The starting design is a 91-residue minibinder set against a phosphohistidine phosphatase from Candidatus Venteria ishoeyi, or possibly one domain of that protein.

Target sequence: MKTLILLRHAKSSWDHPGLSDFERPLNARGLKNAPKMGRRLAQRQLPIEQIISSPAKRALTTANIVAEQLQYPLSDIQQDAQIYEASVGDLMAVVQKFDDQLSCIMLVGHNPGLTSLSYYLTAYQVNNMPTCSLFCAEFDSERWENIHPASGQMTFFDYPKKIA

Starting binder sequence: SEERRRFDRRRIERIIEQYAEIQFEYAFREGRPIDDAELDKMVIAGIRLYLESDGAEGYSRDELLRDIGFDAFLAEVKERLRRRYERRLRQ

Predicted starting complex, target first:
Amino acid sequence: MKTLILLRHAKSSWDHPGLSDFERPLNARGLKNAPKMGRRLAQRQLPIEQIISSPAKRALTTANIVAEQLQYPLSDIQQDAQIYEASVGDLMAVVQKFDDQLSCIMLVGHNPGLTSLSYYLTAYQVNNMPTCSLFCAEFDSERWENIHPASGQMTFFDYPKKIA
Amino acid sequence: SEERRRFDRRRIERIIEQYAEIQFEYAFREGRPIDDAELDKMVIAGIRLYLESDGAEGYSRDELLRDIGFDAFLAEVKERLRRRYERRLRQ
């Protein structure tokens, strides 16, 4: 069985006109929400074996903050440039290359790709993945490359404004 | 650049097309046609996905529909989607 956790990066700032999109940092709301959602994820006690992130500053910063809450070593976070502004096809290519010895992987990325991917993989429509939201799917497969449309079952969808 | 609209039309179209491909995949696997109302929903859903993306922060739905000229945009994009699905059915 394979478990994929999708994390949309936390809220970013638009107050830095000299920065490229790639370099935009988290805003104050994002910095408050990322550790909160990281703690909620930690409470689920999922055996996350790999975190892979877009290299964009907002995504990698979110991944670092969430990893701290999971006691996951920051140096073990992998980056994949294909996740930055990825289409569903780009994201599928990333997922299908995952190491089959790893059963639980978290992917940190962007909208609209993550919202579309969640629907593509599970047929479960959440309408939108808010910033810093978590979408988890399980697949009855031994290989990541065999994951296909509607092959996953959503196990939880969590986000900052969700009433616990 | 400063004379560009506040929205990125090509990005909106790509988001709609990517969302539509998911819907086409499911319809194709079921062997069912896609009707005009479903195409409307796909365009509307893609616009919603754009508005919730990083690049559209602060832009309201009503502002976008007005600025893009929604009626003409919808007709144009739906025709492209219809042709794309018809080609898929032949293959």
């Amino acid at each position: 069985m394979k478990t994929l956790i999708l994390l949309r990066h936390a809220k970013s700032s638009w107050d830095h006109p000299g920065l490229s999109d790639f370099e935009r940092p988290l805003n104050a709301r994002g910095l408050k929400n990322a550790p909160k959602m990281g703690r909620r994820l930690a409470q689920r006690q999922l055996p996350i074996e790999q975190i892979i992130s877009s290299p964009a500053k907002r995504a990698l910063t979110t991944a670092n903050i969430v990893a701290e809450q999971l006691q996951y070593p920051l140096s073990d976070i992998q980056q994949d440039a294909q996740i930055y502004e990825a289409s569903v096809g780009d994201l599928m290519a990333v997922v299908q290359k995952f190491d089959d010895q790893l059963s639980c992987i978290m992917l940190v990325g962007h909208n609209p790709g993550l919202t579309s991917l969640s629907y593509y993989l599970t047929a479960y429509q959440v309408n939108n993945m808010p910033t810093c939201s978590l979408f988890c799917a399980e697949f009855d497969s031994e290989r990541w490359e065999n994951i296909h449309p509607a092959s996953g079952q959503m196990t939880f969808f969590d986000y900052p404004k969700k009433i616990a | 650049s400063e004379e560009r609209r506040r929205f990125d039309r090509r990005r909106i179209e790509r988001i709609i097309e990517q969302y539509a491909e998911i819907q086409f995949e499911y319809a194709f696997r079921e062997g069912r046609p896609i009707d005009d109302a479903e195409l409307d929903k796909m365009v509307i859903a893609g616009i919603r996905l754009y508005l919730e993306s990083d690049g559209a922060e602060g832009y309201s739905r009503d502002e976008l529909l007005r600025d893009i000229g929604f009626d003409a945009f919808l007709a144009e994009v739906k025709e492209r989607l219809r042709r794309r699905y018809e080609r898929r059915l032949r293959q």

All structures and binding changes described here are a computational model's predictions, not experimental observations.

The binder's first helix lays I15, Y19, I22, Q23 and Y26 along the target's helical residues P112, S116, Y119 and Y120, while E25 and R29 reach target P149. Its second helix contributes L49 and E52. In the loop that follows, D54 and E57 meet basic side chains of the target. Each variant is made from, and compared with, the best design so far, called the template. Every swap is in the binder.

## Variant 1: R11→E/Q23→G

Both swaps lie in the first helix, where R11 only grazes target N111 and P112, and Q23 rests against target Y119 and hydrogen-bonds to it. The pair is computed to be unfavorable, and the model finds no reliable pose. Glycine has no side chain to offer Y119 and tends to loosen a helix, though the charge reversal at position 11 could also contribute.

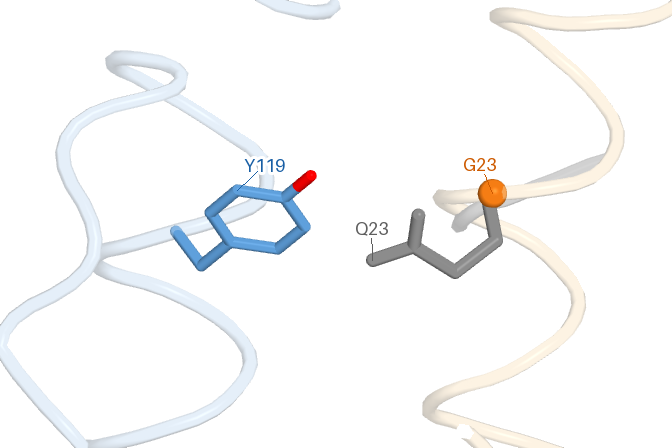
Q23→G is overlaid on the template's pose beside target Y119, with the old side chain in gray, the new residue in orange and the target's residues in blue. In every panel, a dashed line is a polar contact in that particular model; only those that persist from model to model count as bonds in the text.

## Variant 2: I22→K/L49→A

I22 nestles against target S116, Y119 and Y120, and L49, in the second helix, leans on target T115. Replacing both is predicted to be damaging, with the binder's placement left uncertain. Lysine brings charge to a largely aromatic patch and alanine shortens a nonpolar contact, so either could be responsible.

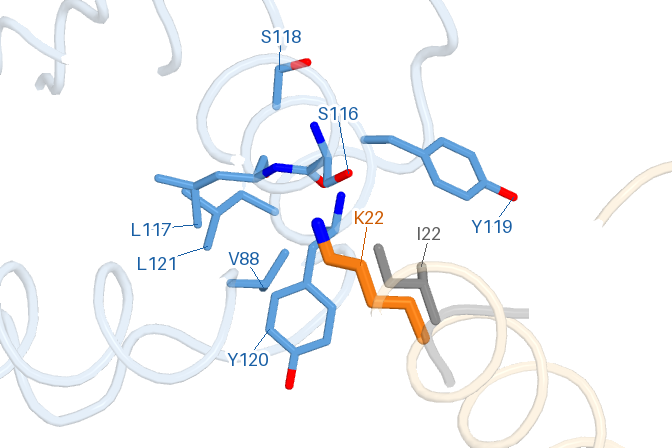
I22→K is overlaid on the template's pose near target V88, S116, Y119 and Y120.

## Variant 3: R29→D

R29, in the first helix, hydrogen-bonds to the backbone of target P149. This single swap is computed to be unfavorable and yields no dependable complex. A proline backbone offers only a carbonyl acceptor, so a likely explanation is that the short, negative aspartate cannot replace arginine as its partner.

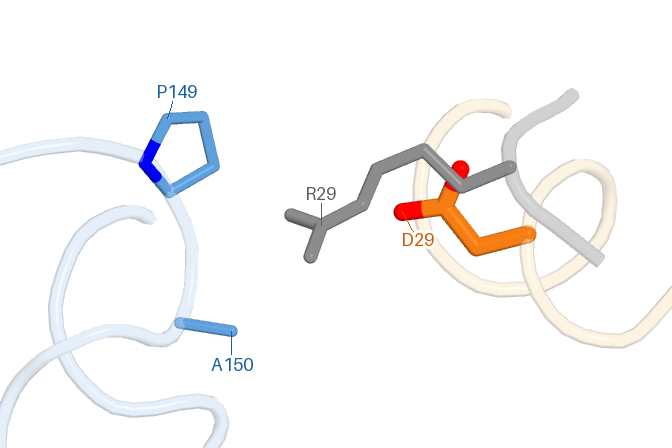
R29→D is shown with target P149 and A150.

## Variant 4: E21→L/E25→N

In the first helix, E21 has no lasting contact with the target, whereas E25 lies against target P149. The prediction is that changing them together is damaging, and no clear binding mode emerges. Asparagine is shorter than glutamate and less suited to a helix, which may cost the proline contact, but the leucine's effect cannot be separated out.

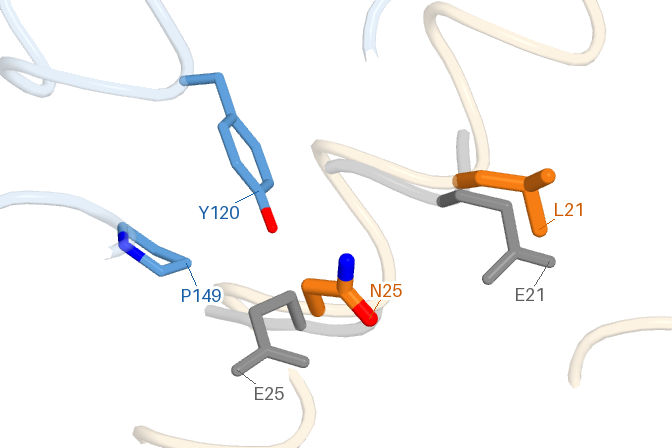
E21→L and E25→N appear with target Y120 and P149.

## Variant 5: Q23→E

This swap keeps the shape of Q23, which touches and hydrogen-bonds to target Y119, but makes it negative. On this template it is computed to be unfavorable, and the model cannot place the binder with confidence. Glutamate can accept a hydrogen bond from tyrosine, so the local contacts do not explain the result.

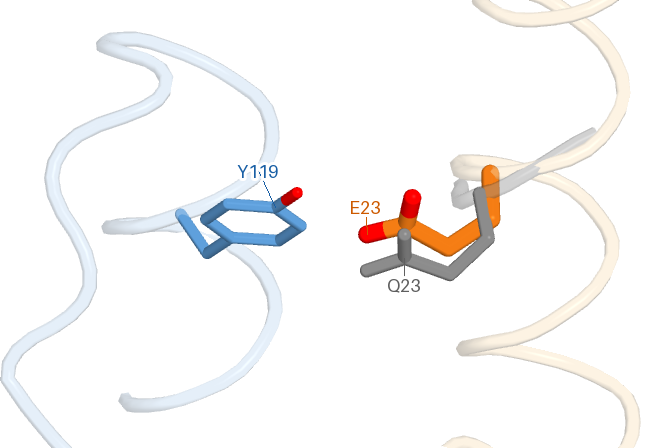
Q23→E is superimposed on the template's pose next to target Y119.

## Variant 6: R11→Q/D54→E

R11 is at the fringe of the interface, by target N111 and P112. The loop residue D54 forms salt bridges with target R8 and R58 and a hydrogen bond with H9. The double swap is predicted to be damaging, and its pose is unresolved. Glutamate preserves the charge, but its extra carbon may misalign a closely fitted network. The loss of R11 may matter too.

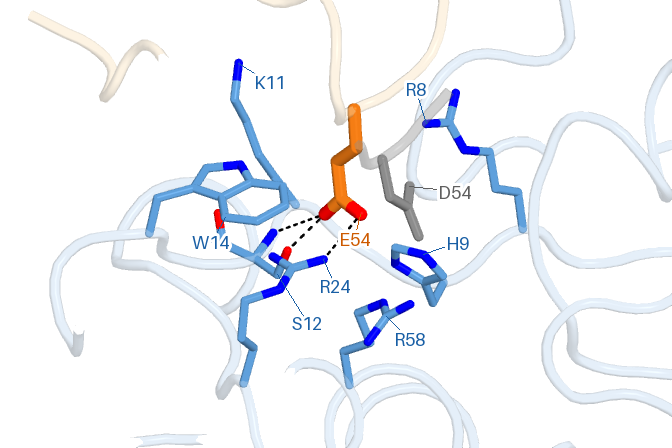
D54→E is drawn among target residues including R8, H9, R24 and R58.

## Variant 7: L49→N/E57→W

L49 contacts target T115. E57, in the loop, forms a salt bridge with target K11 and both lies against and hydrogen-bonds to W14. Together the swaps are computed to be unfavorable, with no trustworthy fit to the target. Asparagine may be too polar to stand in for leucine, or tryptophan too bulky beside W14.

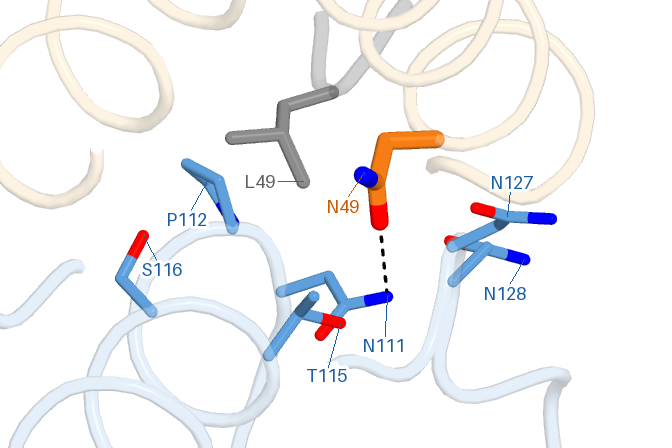
L49→N is shown near target N111, P112, T115 and N128.

## Variant 8: I15→V/E57→L

I15, in the first helix, sits on target P112, and E57 engages target K11 and W14. This pair is predicted to be tolerated, coming out about level with the template, which is retained. V15 still touches P112. L57 stays against W14 but gives up the salt bridge and hydrogen bond. Those polar links thus seem dispensable, perhaps because leucine's nonpolar surface suits the indole ring, although the two swaps could be offsetting each other.

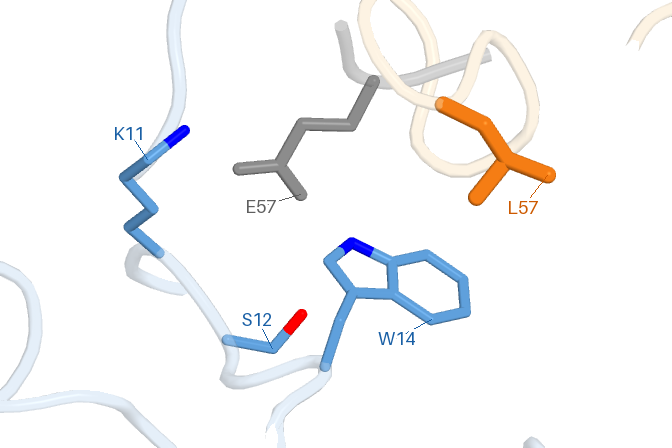
E57→L is shown with target K11, S12 and W14.

## Variant 9: I22→M/E57→I

Nonpolar side chains replace I22, which meets target S116, Y119 and Y120, and E57, the partner of target K11 and W14. The combination is computed to be unfavorable and has no convincing pose. Since variant 8 accommodates leucine at 57, shape may matter more than polarity here: methionine is longer and more flexible than isoleucine, and isoleucine branches closer to the backbone than leucine.

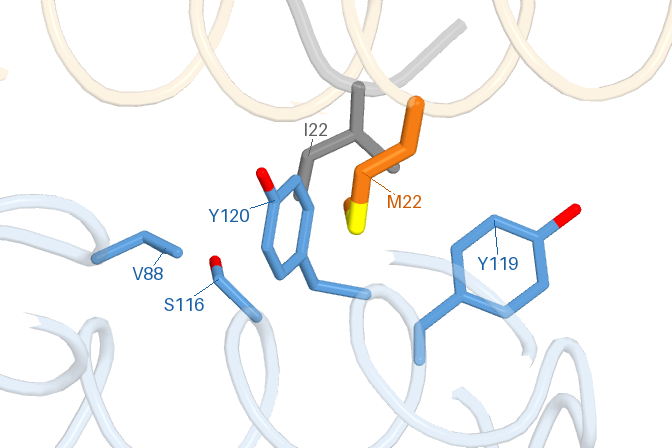
I22→M appears with target V88, S116, Y119 and Y120.

## Variant 10: E52→R/E57→Y

E52, in the second helix, hydrogen-bonds through its backbone to target R8 and also touches and hydrogen-bonds to N128. E57 lies by target K11 and W14. Exchanging both is predicted to be damaging, and the model settles on no firm arrangement. Removing two acids and adding an arginine plausibly sits badly with this basic region of the target.

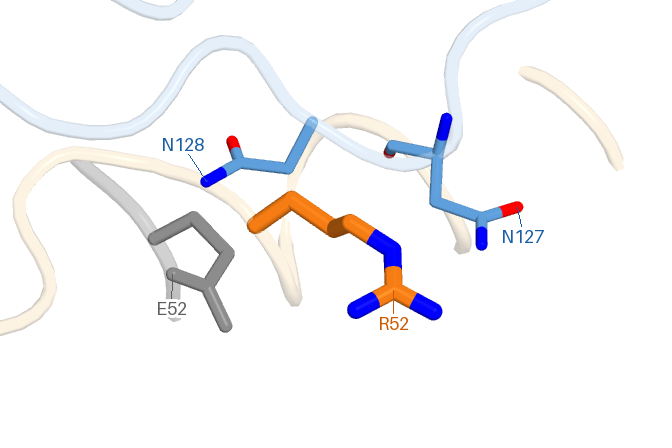
E52→R is drawn beside target N127 and N128.

## Variant 11: E52→L/E57→K

The same two glutamates change, E52 next to target R8 and N128, and E57 next to K11 and W14. The result is computed to be unfavorable, with the bound orientation in doubt. Lysine at 57 could repel K11, and leucine at 52 cannot make a side-chain hydrogen bond to N128, but neither effect is isolated.

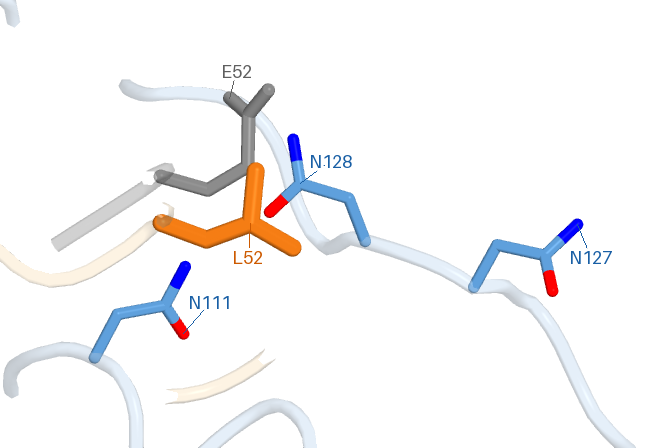
E52→L is shown with target N111, N127 and N128.

## Variant 12: E52→M/D54→Q

E52 contacts target R8 and N128, while D54 ties together target R8, H9 and R58. Making both neutral is predicted to be damaging, and no well-defined complex results. Glutamine can form hydrogen bonds but not salt bridges, a plausible cost among arginines, though methionine may share the responsibility.

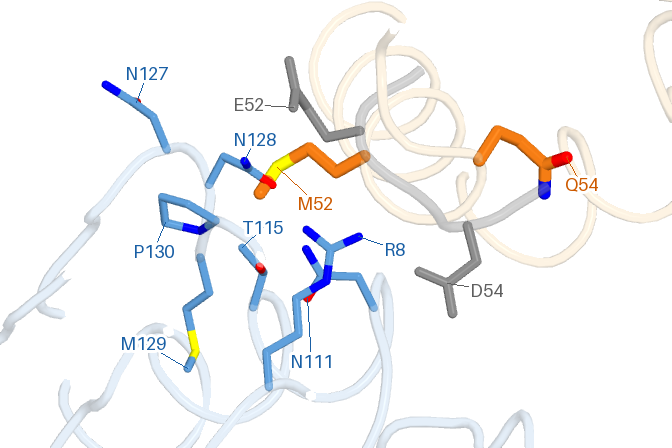
E52→M and D54→Q are overlaid on the template's pose near target R8, N111 and N128.

## Variant 13: Q23→W/D54→L

These swaps fall in separate patches, Q23 on target Y119 and D54 on target R8, H9 and R58. They are computed to be unfavorable as a pair, leaving no credible pose. Leucine offers the arginines neither charge nor hydrogen bonds, and tryptophan may crowd Y119.

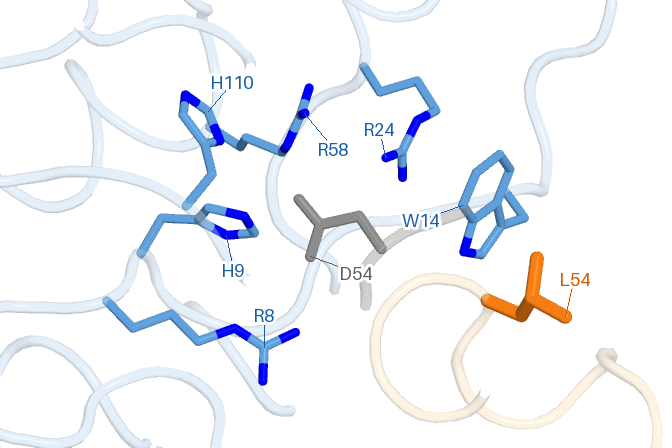
D54→L is superimposed on the template's pose among target residues including R8, H9, R24 and R58.

## Variant 14: Q18→K

Q18, in the first helix, rests on target S87. Lysine here is predicted to be damaging, and the binder's position becomes uncertain. Added length or positive charge may fit poorly, but so modest a contact does little to explain the outcome.

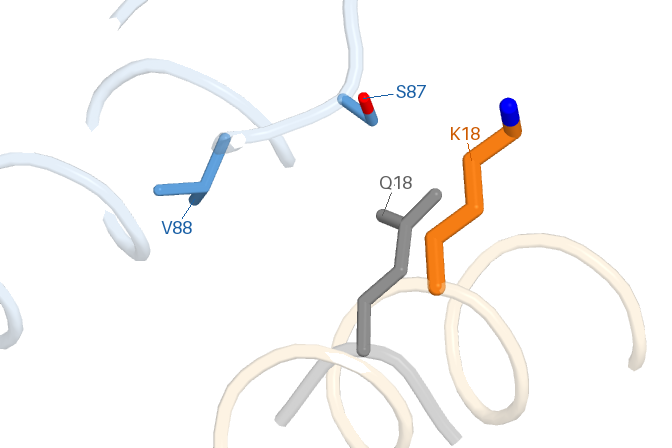
Q18→K appears beside target S87 and V88.

## Variant 15: Y26→E/R29→E

Y26 lies among target Y119, A123, P149 and A150 and hydrogen-bonds to the backbone of Y119 and Y120. R29 bonds to the backbone of target P149. Two glutamates in their place are computed to be unfavorable, giving no reliable model of the complex. The variant probably suffers from trading a ring for a charge in a mostly nonpolar niche, from repeating the acid at 29 seen in variant 3, or from both.

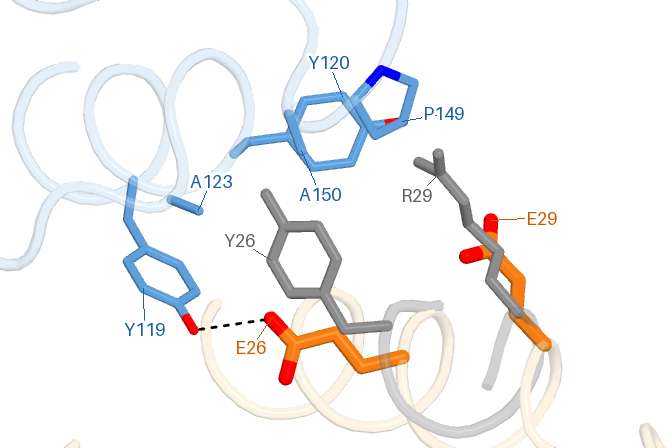
Y26→E and R29→E are shown with target Y119, Y120, A123, P149 and A150.

## Variant 16: Y26→F/E52→G

One swap removes the hydroxyl from Y26, which hydrogen-bonds to the backbone of target Y119 and Y120. The other removes the side chain of E52, which lies by target R8 and N128. The pair is predicted to be strongly advantageous and becomes the new template.

F26 loses the hydrogen bonds and the P149 contact, but fits against Y119, Y120, A123 and A150. G52 lets go of N128, keeps the backbone bond to R8 and adds one to target N111. Elsewhere, binder Q18 leaves S87 and I22 leaves S116. A purely nonpolar ring may suit its niche better, and glycine may let the backbone settle against the target in a way that arginine, leucine and methionine might not. Neither swap is tested alone, so the credit belongs to the pair.

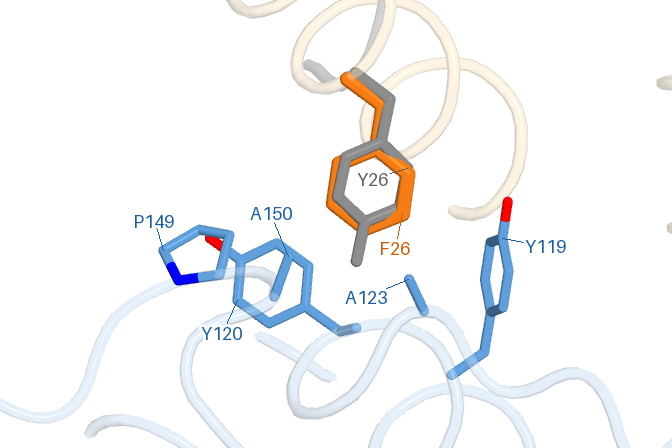
Y26→F is drawn amid target Y119, Y120, A123, P149 and A150.

## Variant 17: E25→Q/F26→A

In the new template, E25 touches target P149, and F26 sits among target Y119, Y120, A123 and A150. Swapping both is computed to be strongly unfavorable, and no dependable pose remains. Glutamine preserves the size of E25, so the loss of the ring is the likelier cause, though that is an inference from a double swap.

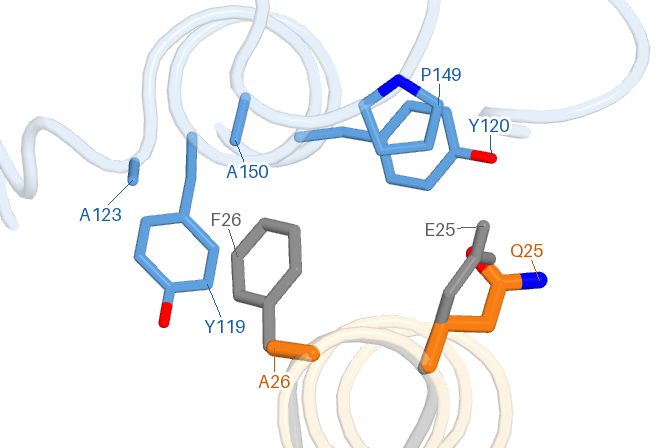
E25→Q and F26→A are overlaid on the template's pose with target Y119, Y120, A123, P149 and A150.

## Variant 18: Q23→E

Q23 still touches and hydrogen-bonds to target Y119, and the swap from variant 5 is now made alongside F26 and G52. Here it is predicted to be advantageous, and it is carried forward. E23 keeps both interactions with Y119. Binder I22 regains target S116, and binder R48 now lies against and hydrogen-bonds to target N127. Because the same swap is computed to be unfavorable in the starting design, its value appears to depend on how the rest of the binder is seated. The unchanged Y119 contacts do not explain the reversal.

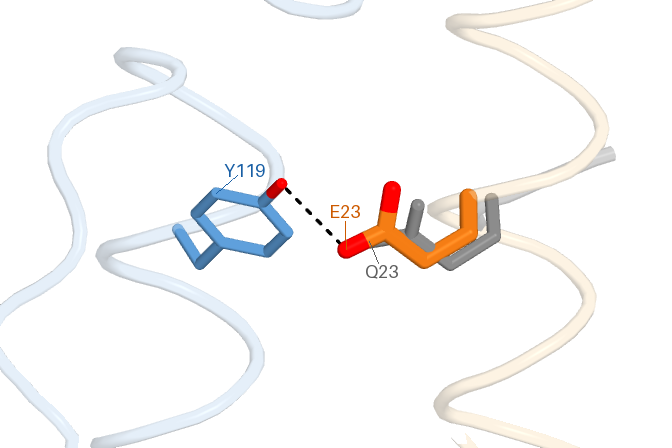
Q23→E is shown beside target Y119.

## What the target wants from a binder

The best design carries Q23→E/Y26→F/E52→G. It is predicted to be strongly advantageous relative to the start, and its interface is modelled with confidence.

Final binder sequence: SEERRRFDRRRIERIIEQYAEIEFEFAFREGRPIDDAELDKMVIAGIRLYLGSDGAEGYSRDELLRDIGFDAFLAEVKERLRRRYERRLRQ

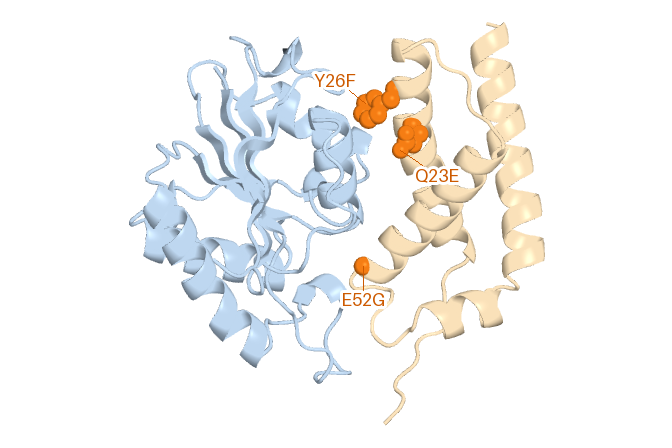
The whole final complex is shown with the target in pale blue, the binder in pale orange and the side chains that differ from the start as orange spheres.

The predictions favor a largely nonpolar helical face over target Y119 and Y120, with isoleucine at binder position 22 and phenylalanine at 26. Y19 supports it by touching Y119 and hydrogen-bonding to target Q125, and glutamate suits position 23 once F26 and G52 are present. Nonpolar I15 and L49 cover target P112 and T115, with valine tolerated at 15 in its one pairing. E25 and R29 both rest on target P149, and binder R48 adds a polar link to N127.

At the basic patch, the favored arrangement is glycine at 52, whose backbone bonds to target R8, and aspartate at 54, which in the final design bridges target R8, R24 and R58 and bonds to H9. Between them, binder S53 touches target N111. Position 57 appears to accept glutamate or leucine against target W14.

The clearest swaps to avoid, each computed to be unfavorable alone in the starting design, are aspartate at 29 and lysine at 18. With less certainty, since the evidence comes from paired swaps, the predictions also argue against removing the ring at 26, replacing I22 or D54, shortening L49, and putting aromatic or positive side chains at 57.